# Fitting an antibody to a winged helix-turn-helix domain

How does an antibody grip a surface where charged side chains, hydrophobic patches and exposed backbone lie side by side? That was the problem posed by this site on a winged helix-turn-helix domain-containing protein from Psychrobacter.

The target: MNTTQPKQNYKQIIHNHMLGGKTISTMEAFTQYGITCFLQRISELRATGVIIQDETVKQNGKRFKRYWIDKQANDLSDEVTL

The starting antibody Fv: VH: QVQLQESGPGLVKPSETLSLTCTVSGGSYSVSRGSWGWIRQPPGKGLEWIGSIYNGESTYYNPSLKSRVTISVDTSKNQFSLKMNSMTAADTAVYYCARIIRVKLPGLEEPKGVFFDYWGQGTLVTVSS VL: QSALTQPPSVSGAPGQRVAISCTGSSANIGAGLFVHWYQQLPRTAPKLLIYGNSQRASGVPDRFSGSQSGTSASLVITGLQPEDEADYFCQSADLRLAADVFGTGTKVTVL

This is the structural model for those sequences.
Amino acid sequence: MNTTQPKQNYKQIIHNHMLGGKTISTMEAFTQYGITCFLQRISELRATGVIIQDETVKQNGKRFKRYWIDKQANDLSDEVTL
Amino acid sequence: QVQLQESGPGLVKPSETLSLTCTVSGGSYSVSRGSWGWIRQPPGKGLEWIGSIYNGESTYYNPSLKSRVTISVDTSKNQFSLKMNSMTAADTAVYYCARIIRVKLPGLEEPKGVFFDYWGQGTLVTVSS
Amino acid sequence: QSALTQPPSVSGAPGQRVAISCTGSSANIGAGLFVHWYQQLPRTAPKLLIYGNSQRASGVPDRFSGSQSGTSASLVITGLQPEDEADYFCQSADLRLAADVFGTGTKVTVL
């Protein structure tokens, strides 16, 4: 049986990582999970309505973003469950 | 019941920055605890989503506009705002603010989209020399 | 090349049924993302009619109904009334565009 690694699977991996209370960056997504299209997966999650915080980290003249989910921010009454 | 009202200039010169504010009233919680969006409509045309702000800090912008758009909140005034740089005639439109509601299925953590349940009345912004 | 395409117009006499299609793709409706519908009366802001494919917003008469199948959605108005003359827009998230998108809009004319 072929093991498939669709972009949708990567989206779920990144989502579960952040739901576990951890931050993640592009480099960490690659080193931990082999994901090379990380920013597109973040954009896809946001388009579905997942609230993802980010901050720019500056280190040695380089800038990159770190992403996470604040559980309190996602528990607000601004949602409906069908 | 939540009410939204846009305010700002109706006329902007080309290359200038548009600044609009949406005042949120009638609700039981501050603007920093809700989710809010900006949508625009050129005269006689369809609707275009500009961007959203969730919980007073998480922003998400239409990629076609991202480099020109900033959305922010002012919790003390219970307002959220739109700034759009480098305005052109193509940006002439009615601008609406709206409240965002996320839609989830039971047992799934990932929402399956958002909708806009309350809208402001809209404000026409004309970009003209 | 709109992500959600609607017919430009439909018409019906009072009491008749009209249907408005919203044709999407595997990047939006076909990805399991919900469709929402808005009514825009002349010179007014849009008003939410239907959310989550088929749920009526508060105060919306049951002659408005929504459905989804495959990559498309439909809004049906039965018992058409003169006050239903308006523009109607569908809306969904789109994963390819990484954006919320609105349909091209449909003008309903009551004859």

Every structure and binding outcome here came from prediction, with nothing measured. HC and LC mark the antibody's heavy and light chains, each numbered sequentially, and residues without a prefix are the target's.

At the outset, CDR-H3 paired backbone to backbone with target D78, V80 and L82 and reached across to T48, while CDR-H2 and CDR-L3 met the helix bearing E44 and R46. Each step made one or more swaps in the parent, the best design up to that point.

## 1. HC I101→V

Against the parent, HC I101→V was computed to be negative for binding. This CDR-H3 isoleucine had rested on D78, E79 and V80. Valine is one carbon smaller and may have filled the space less well, but no reliable pose emerged to check that.

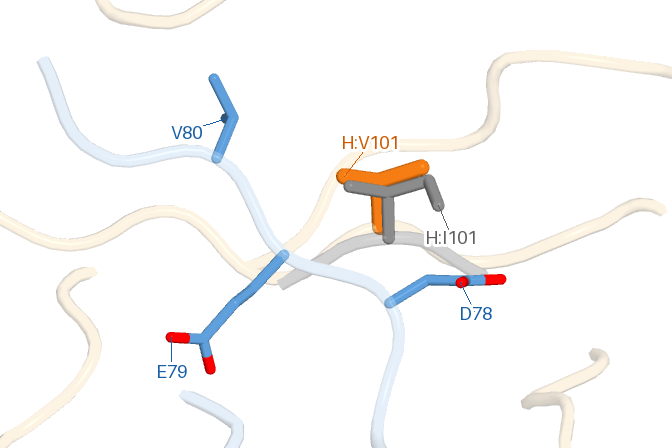
HC I101→V beside D78, E79 and V80, with the old side chain gray, the new one orange and the target blue. Dashes in these pictures mark polar contacts in a single prediction; the text goes by what most predictions agree on, which may be fewer bonds.

## 2. LC L95→S

With LC L95→S applied, binding was expected to weaken. The CDR-L3 leucine had leaned on E44 while its backbone hydrogen-bonded to Q40. Serine only grazed both, suggesting that a small polar group could not replace leucine's packing.

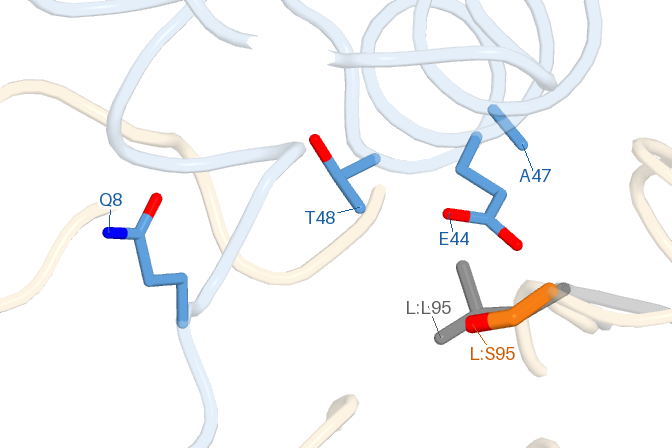
LC L95→S with target Q8, E44, A47 and T48.

## 3. HC S35→A, HC Y60→L and LC L95→F

Together, HC S35→A, HC Y60→L and LC L95→F produced tighter predicted binding, and this design became the parent. In CDR-H1, alanine stayed at the fringe, near L76 and D78. In CDR-H2, leucine kept tyrosine's packing against R46 but gave up A47. In CDR-L3, phenylalanine retained the Q40 and E44 contacts and added K11 and T48.

Elsewhere, HC R102 gained a hydrogen bond to the G49 backbone and traded I51 for L76, HC P111 settled against T48, and HC N55 lost its packing. This step alone could not credit any single swap.

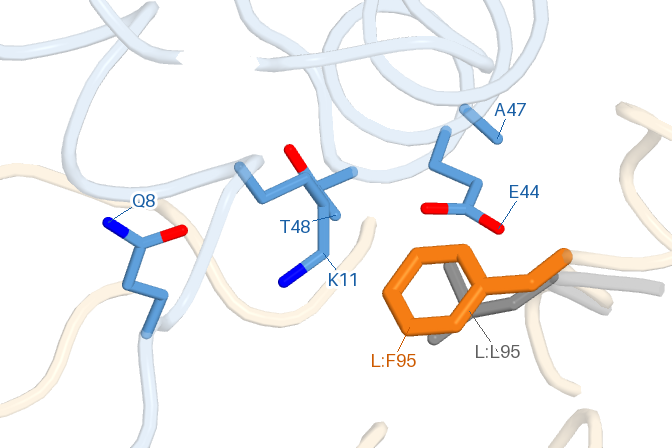
LC L95→F with target Q8, K11, E44, A47 and T48.

## 4. HC P106→E

For HC P106→E, the direction of predicted binding was upward, and the swap was carried forward. The CDR-H3 proline had lain against T81 and L82. Glutamate kept the T81 contact and formed a backbone-to-backbone hydrogen bond with L82, which LC Q55 now also touched. Proline has no amide hydrogen and restricts the chain, so the gain plausibly owed more to backbone pairing than to charge.

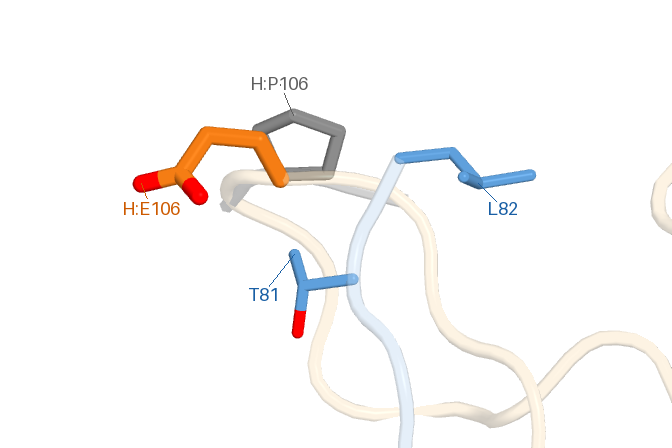
HC P106→E with target T81 and L82.

## 5. HC L105→I

For modelled binding, HC L105→I was neutral, so the parent stayed. Both isomers merely brushed T81 and L82 from CDR-H3, which probably left their branching little to influence.

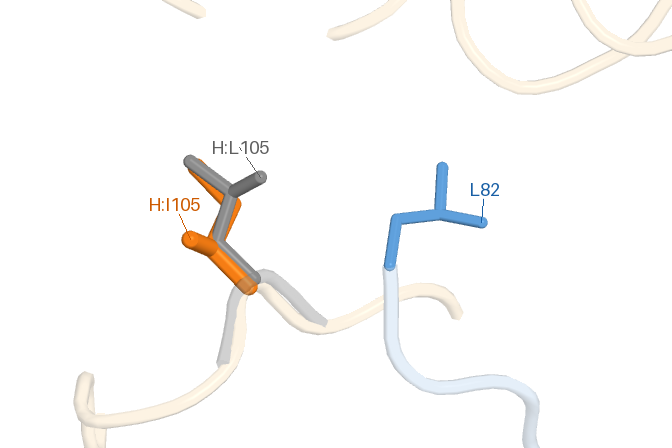
HC L105→I with target L82.

## 6. HC I101→K

With HC I101→K in place, predicted binding was weaker than the parent's. Lysine held on to D78 but lost E79 and V80, and HC V103 and HC P111 also shed packing. No salt bridge appeared despite the nearby acids. Taken with the valine result, this suggested that isoleucine's size and shape suited the spot.

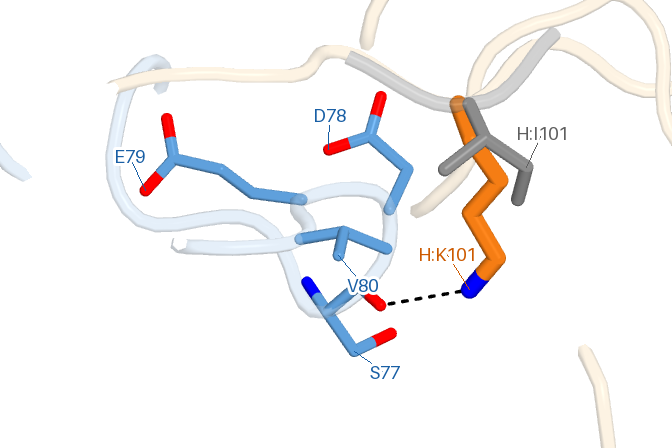
HC I101→K with target S77, D78, E79 and V80.

## 7. HC G34→A

The computed effect of HC G34→A on binding was negative. The CDR-H1 glycine had skimmed D78, and alanine only skimmed L76 and D78, but HC Y54 lost its packing against L76. The added methyl may have disturbed its neighbours.

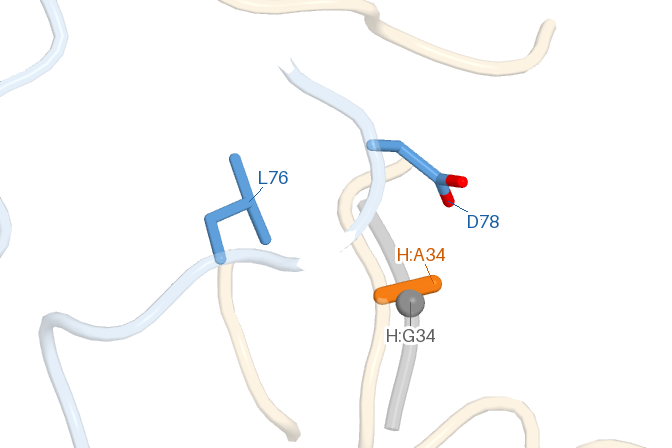
HC G34→A with target L76 and D78.

## 8. HC P111→V

Once HC P111→V was made, the hold on the target was predicted to weaken. Valine covered T48, G49 and V50 just as the CDR-H3 proline had. The losses lay elsewhere, including the salt bridge from HC E110 to K11 and a hydrogen bond from HC S58 to Q53. Proline's ring may have been setting the loop's shape.

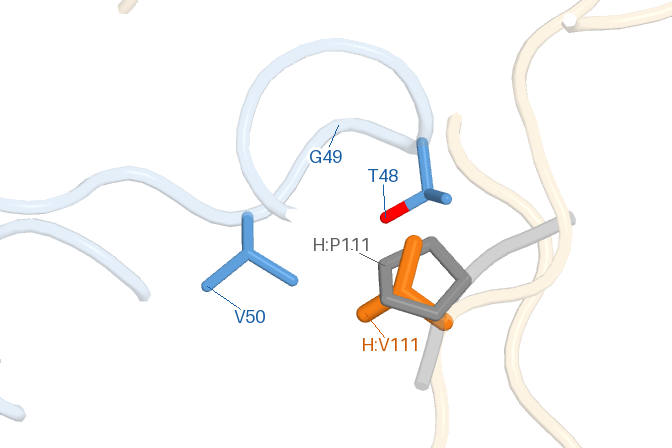
HC P111→V with target T48, G49 and V50.

## 9. HC R99→Q

Compared with the parent, HC R99→Q gave looser modelled binding. The arginine, at the base of CDR-H3, had formed a salt bridge with D78. Shorter, uncharged glutamine scarcely reached that acid, and HC Y54 came off L76. The missing charge pair was the likeliest cause.

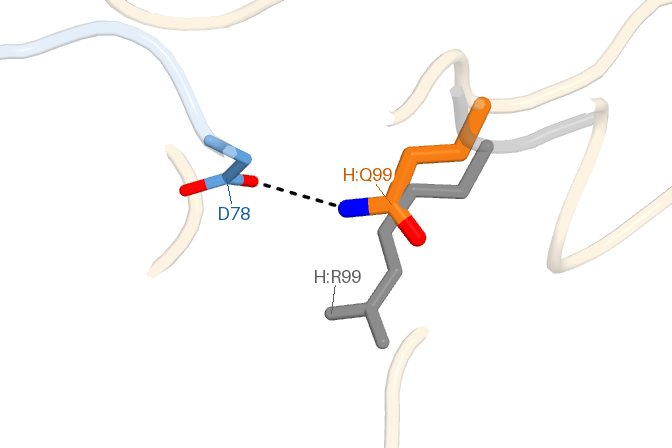
HC R99→Q with target D78.

## 10. HC P111→I

HC P111→I sent predicted binding downward. Isoleucine sat against G49 and V50, with a backbone hydrogen bond to T48. Although CDR-H1 gained contacts with S77, HC R102 lost its backbone pairing with D78, and HC E110 again lost its salt bridge to K11. Both branched replacements thus pointed to a structural role for proline.

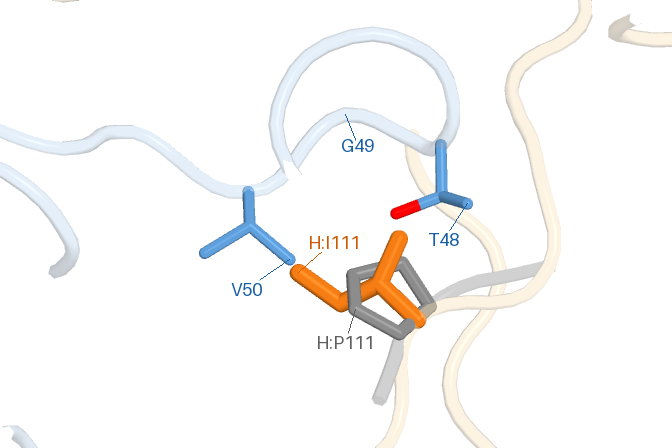
HC P111→I with target T48, G49 and V50.

## 11. LC F95→L

For predicted binding, LC F95→L was beneficial, and the restored leucine entered the parent. It kept E44 but gave up phenylalanine's contacts with K11, Q40 and T48, while LC L33 moved against T48. Perhaps the ring had crowded that neighbour. In hindsight, the gain in step 3 probably came from one or both HC swaps.

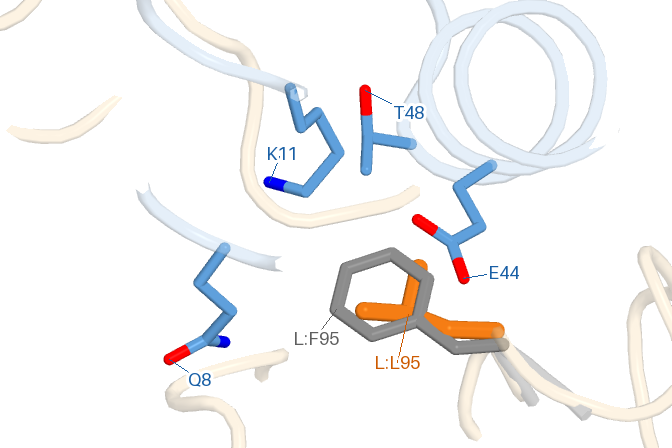
LC F95→L with target Q8, K11, E44 and T48.

## 12. HC L60→N

With HC L60→N in place, computed binding was far weaker than the parent's. Leucine had pressed against R46, whereas asparagine hardly met R46 or A47, and HC R102 lost its packing with E79. Arginine has a hydrocarbon stem, which probably suited leucine better than a polar amide of similar size.

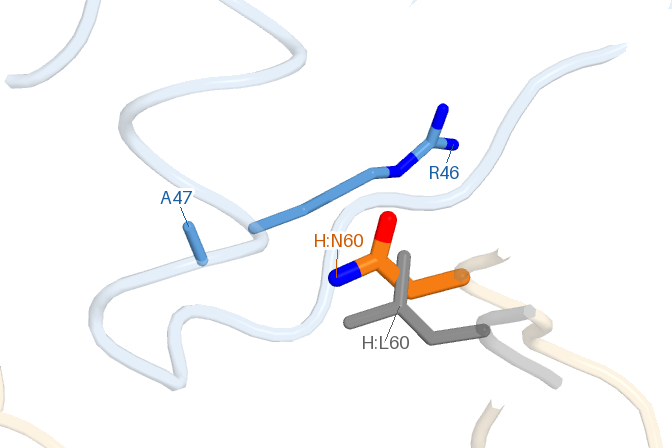
HC L60→N with target R46 and A47.

## 13. HC E109→L

HC E109→L was computed to be flat for binding and was not kept. Glutamate and leucine both lay against L19, so this CDR-H3 contact apparently did not depend on charge.

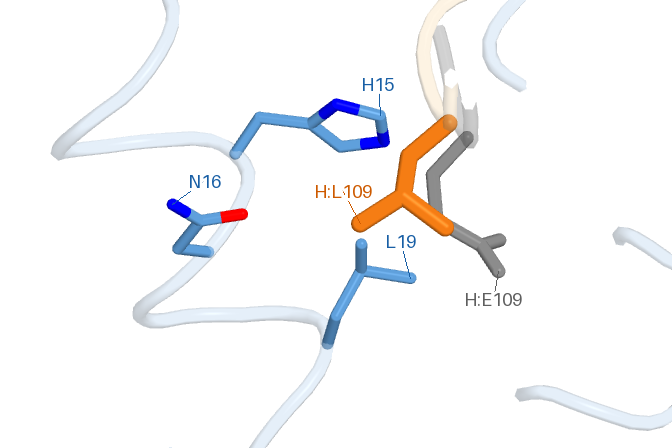
HC E109→L with target H15, N16 and L19.

## 14. HC Y29→F

When HC Y29→F was applied, binding was expected to stay about the same, and the parent stood. Removing the hydroxyl cost this CDR-H1 residue its hydrogen bond to D78 and left it no steady target contact. That bond seemed to be worth little, perhaps because water could replace it.

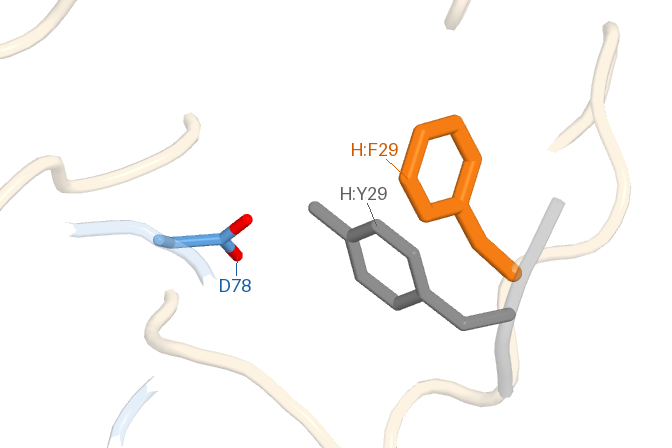
HC Y29→F with target D78.

## 15. HC Y29→F, HC L60→Y and HC K112→L

Combining HC Y29→F, HC L60→Y and HC K112→L produced looser predicted binding than the parent's. Phenylalanine again lacked the D78 bond, and HC position 112 in CDR-H3 only grazed T48 with either side chain. The new tyrosine kept R46 and hydrogen-bonded to the I52 backbone, while HC E110 bonded to T48 and LC L95 to Q40. These contacts did not explain the decline.

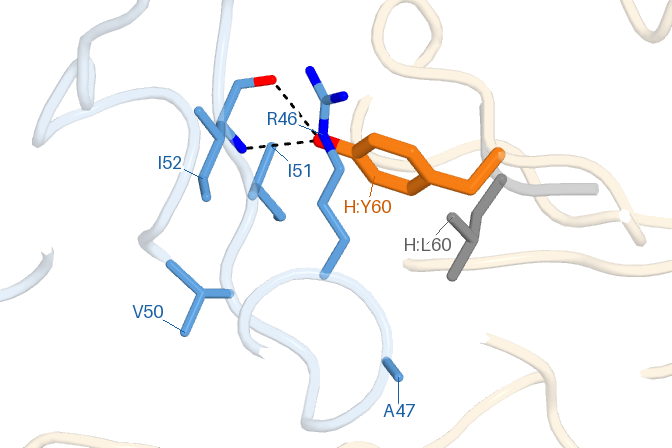
HC L60→Y with target R46, A47, V50, I51 and I52.

## 16. HC L60→Y, HC L105→I and HC K112→L

For HC L60→Y, HC L105→I and HC K112→L together, the predicted direction of binding was steeply downward. Tyrosine again reached R46 and I52, and the other two positions stayed marginal. This time HC R102 lost its backbone pairing with D78 and its packing with E79, which may have deepened the fall. Suspicion fell on the two swaps shared with step 15, but neither was tested alone.

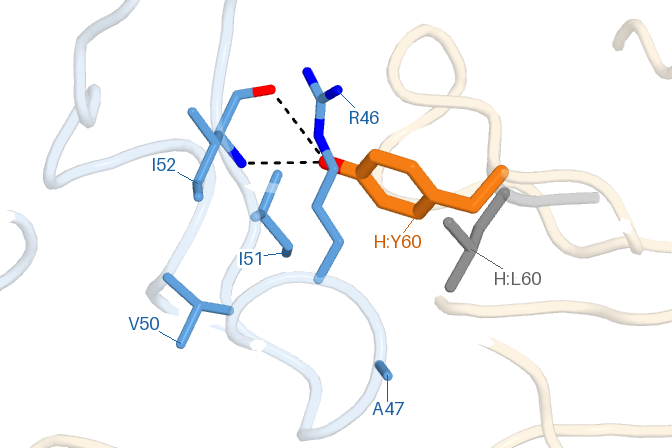
HC L60→Y beside target R46, A47 and V50 to I52.

## 17. LC D94→K

For modelled binding, LC D94→K was severely detrimental. Both side chains at this CDR-L3 position made only glancing contact with A47. Nearby, LC A93 and LC R96 gained contacts, while HC Y54 lost L76, leaving the size of the drop unexplained. Reversing the charge may have unsettled the antibody's own loop.

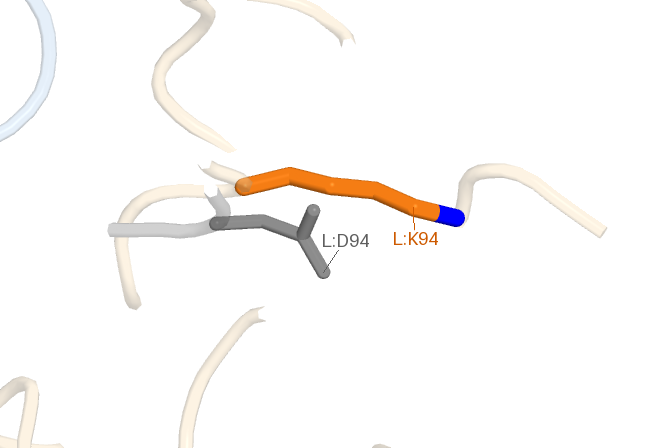
LC D94→K, with no target residue near enough to be drawn.

## The final design and what the target asked for

The best design was the parent from step 11, predicted to bind far better than the start. It carried HC S35→A, HC Y60→L and HC P106→E.

Its sequence: VH: QVQLQESGPGLVKPSETLSLTCTVSGGSYSVSRGAWGWIRQPPGKGLEWIGSIYNGESTLYNPSLKSRVTISVDTSKNQFSLKMNSMTAADTAVYYCARIIRVKLEGLEEPKGVFFDYWGQGTLVTVSS VL: QSALTQPPSVSGAPGQRVAISCTGSSANIGAGLFVHWYQQLPRTAPKLLIYGNSQRASGVPDRFSGSQSGTSASLVITGLQPEDEADYFCQSADLRLAADVFGTGTKVTVL

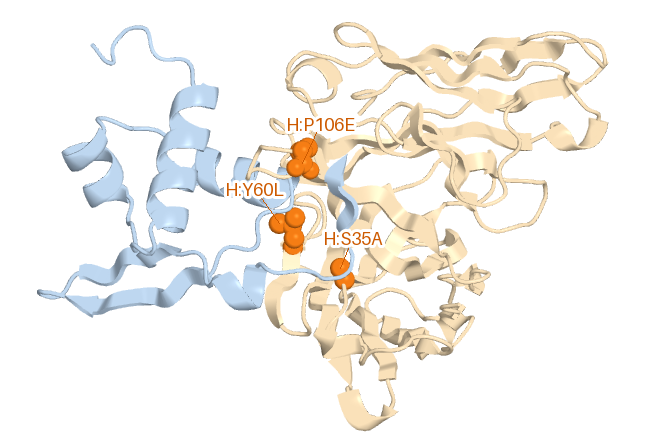
The final complex, with the target pale blue, the antibody pale orange and the side chains that differ from the start as orange spheres.

The predictions favored a CDR-H3 that paired its backbone with the target from D78 to L82, through HC R102, HC K104 and, at HC position 106, glutamate over proline. Positive side chains met the acids there, HC R99 at D78 and HC R102 and HC K104 at E79, while HC I101 and HC V103 supplied hydrophobic packing. They also favored proline at HC 111, next to the salt bridge from HC E110 to K11, and glycine at HC 34. Along the helix, medium-sized hydrophobic side chains fared best, with leucine at HC 60 against R46 and at LC 95 against E44.

HC positions 29, 105 and 109 tolerated the single swaps tried. The predictions argued against small polar residues in place of the two helix-facing leucines, valine or lysine at HC 101, removing the charge of HC R99 and reversing that of LC D94. Added contacts alone were no assurance of tighter predicted binding.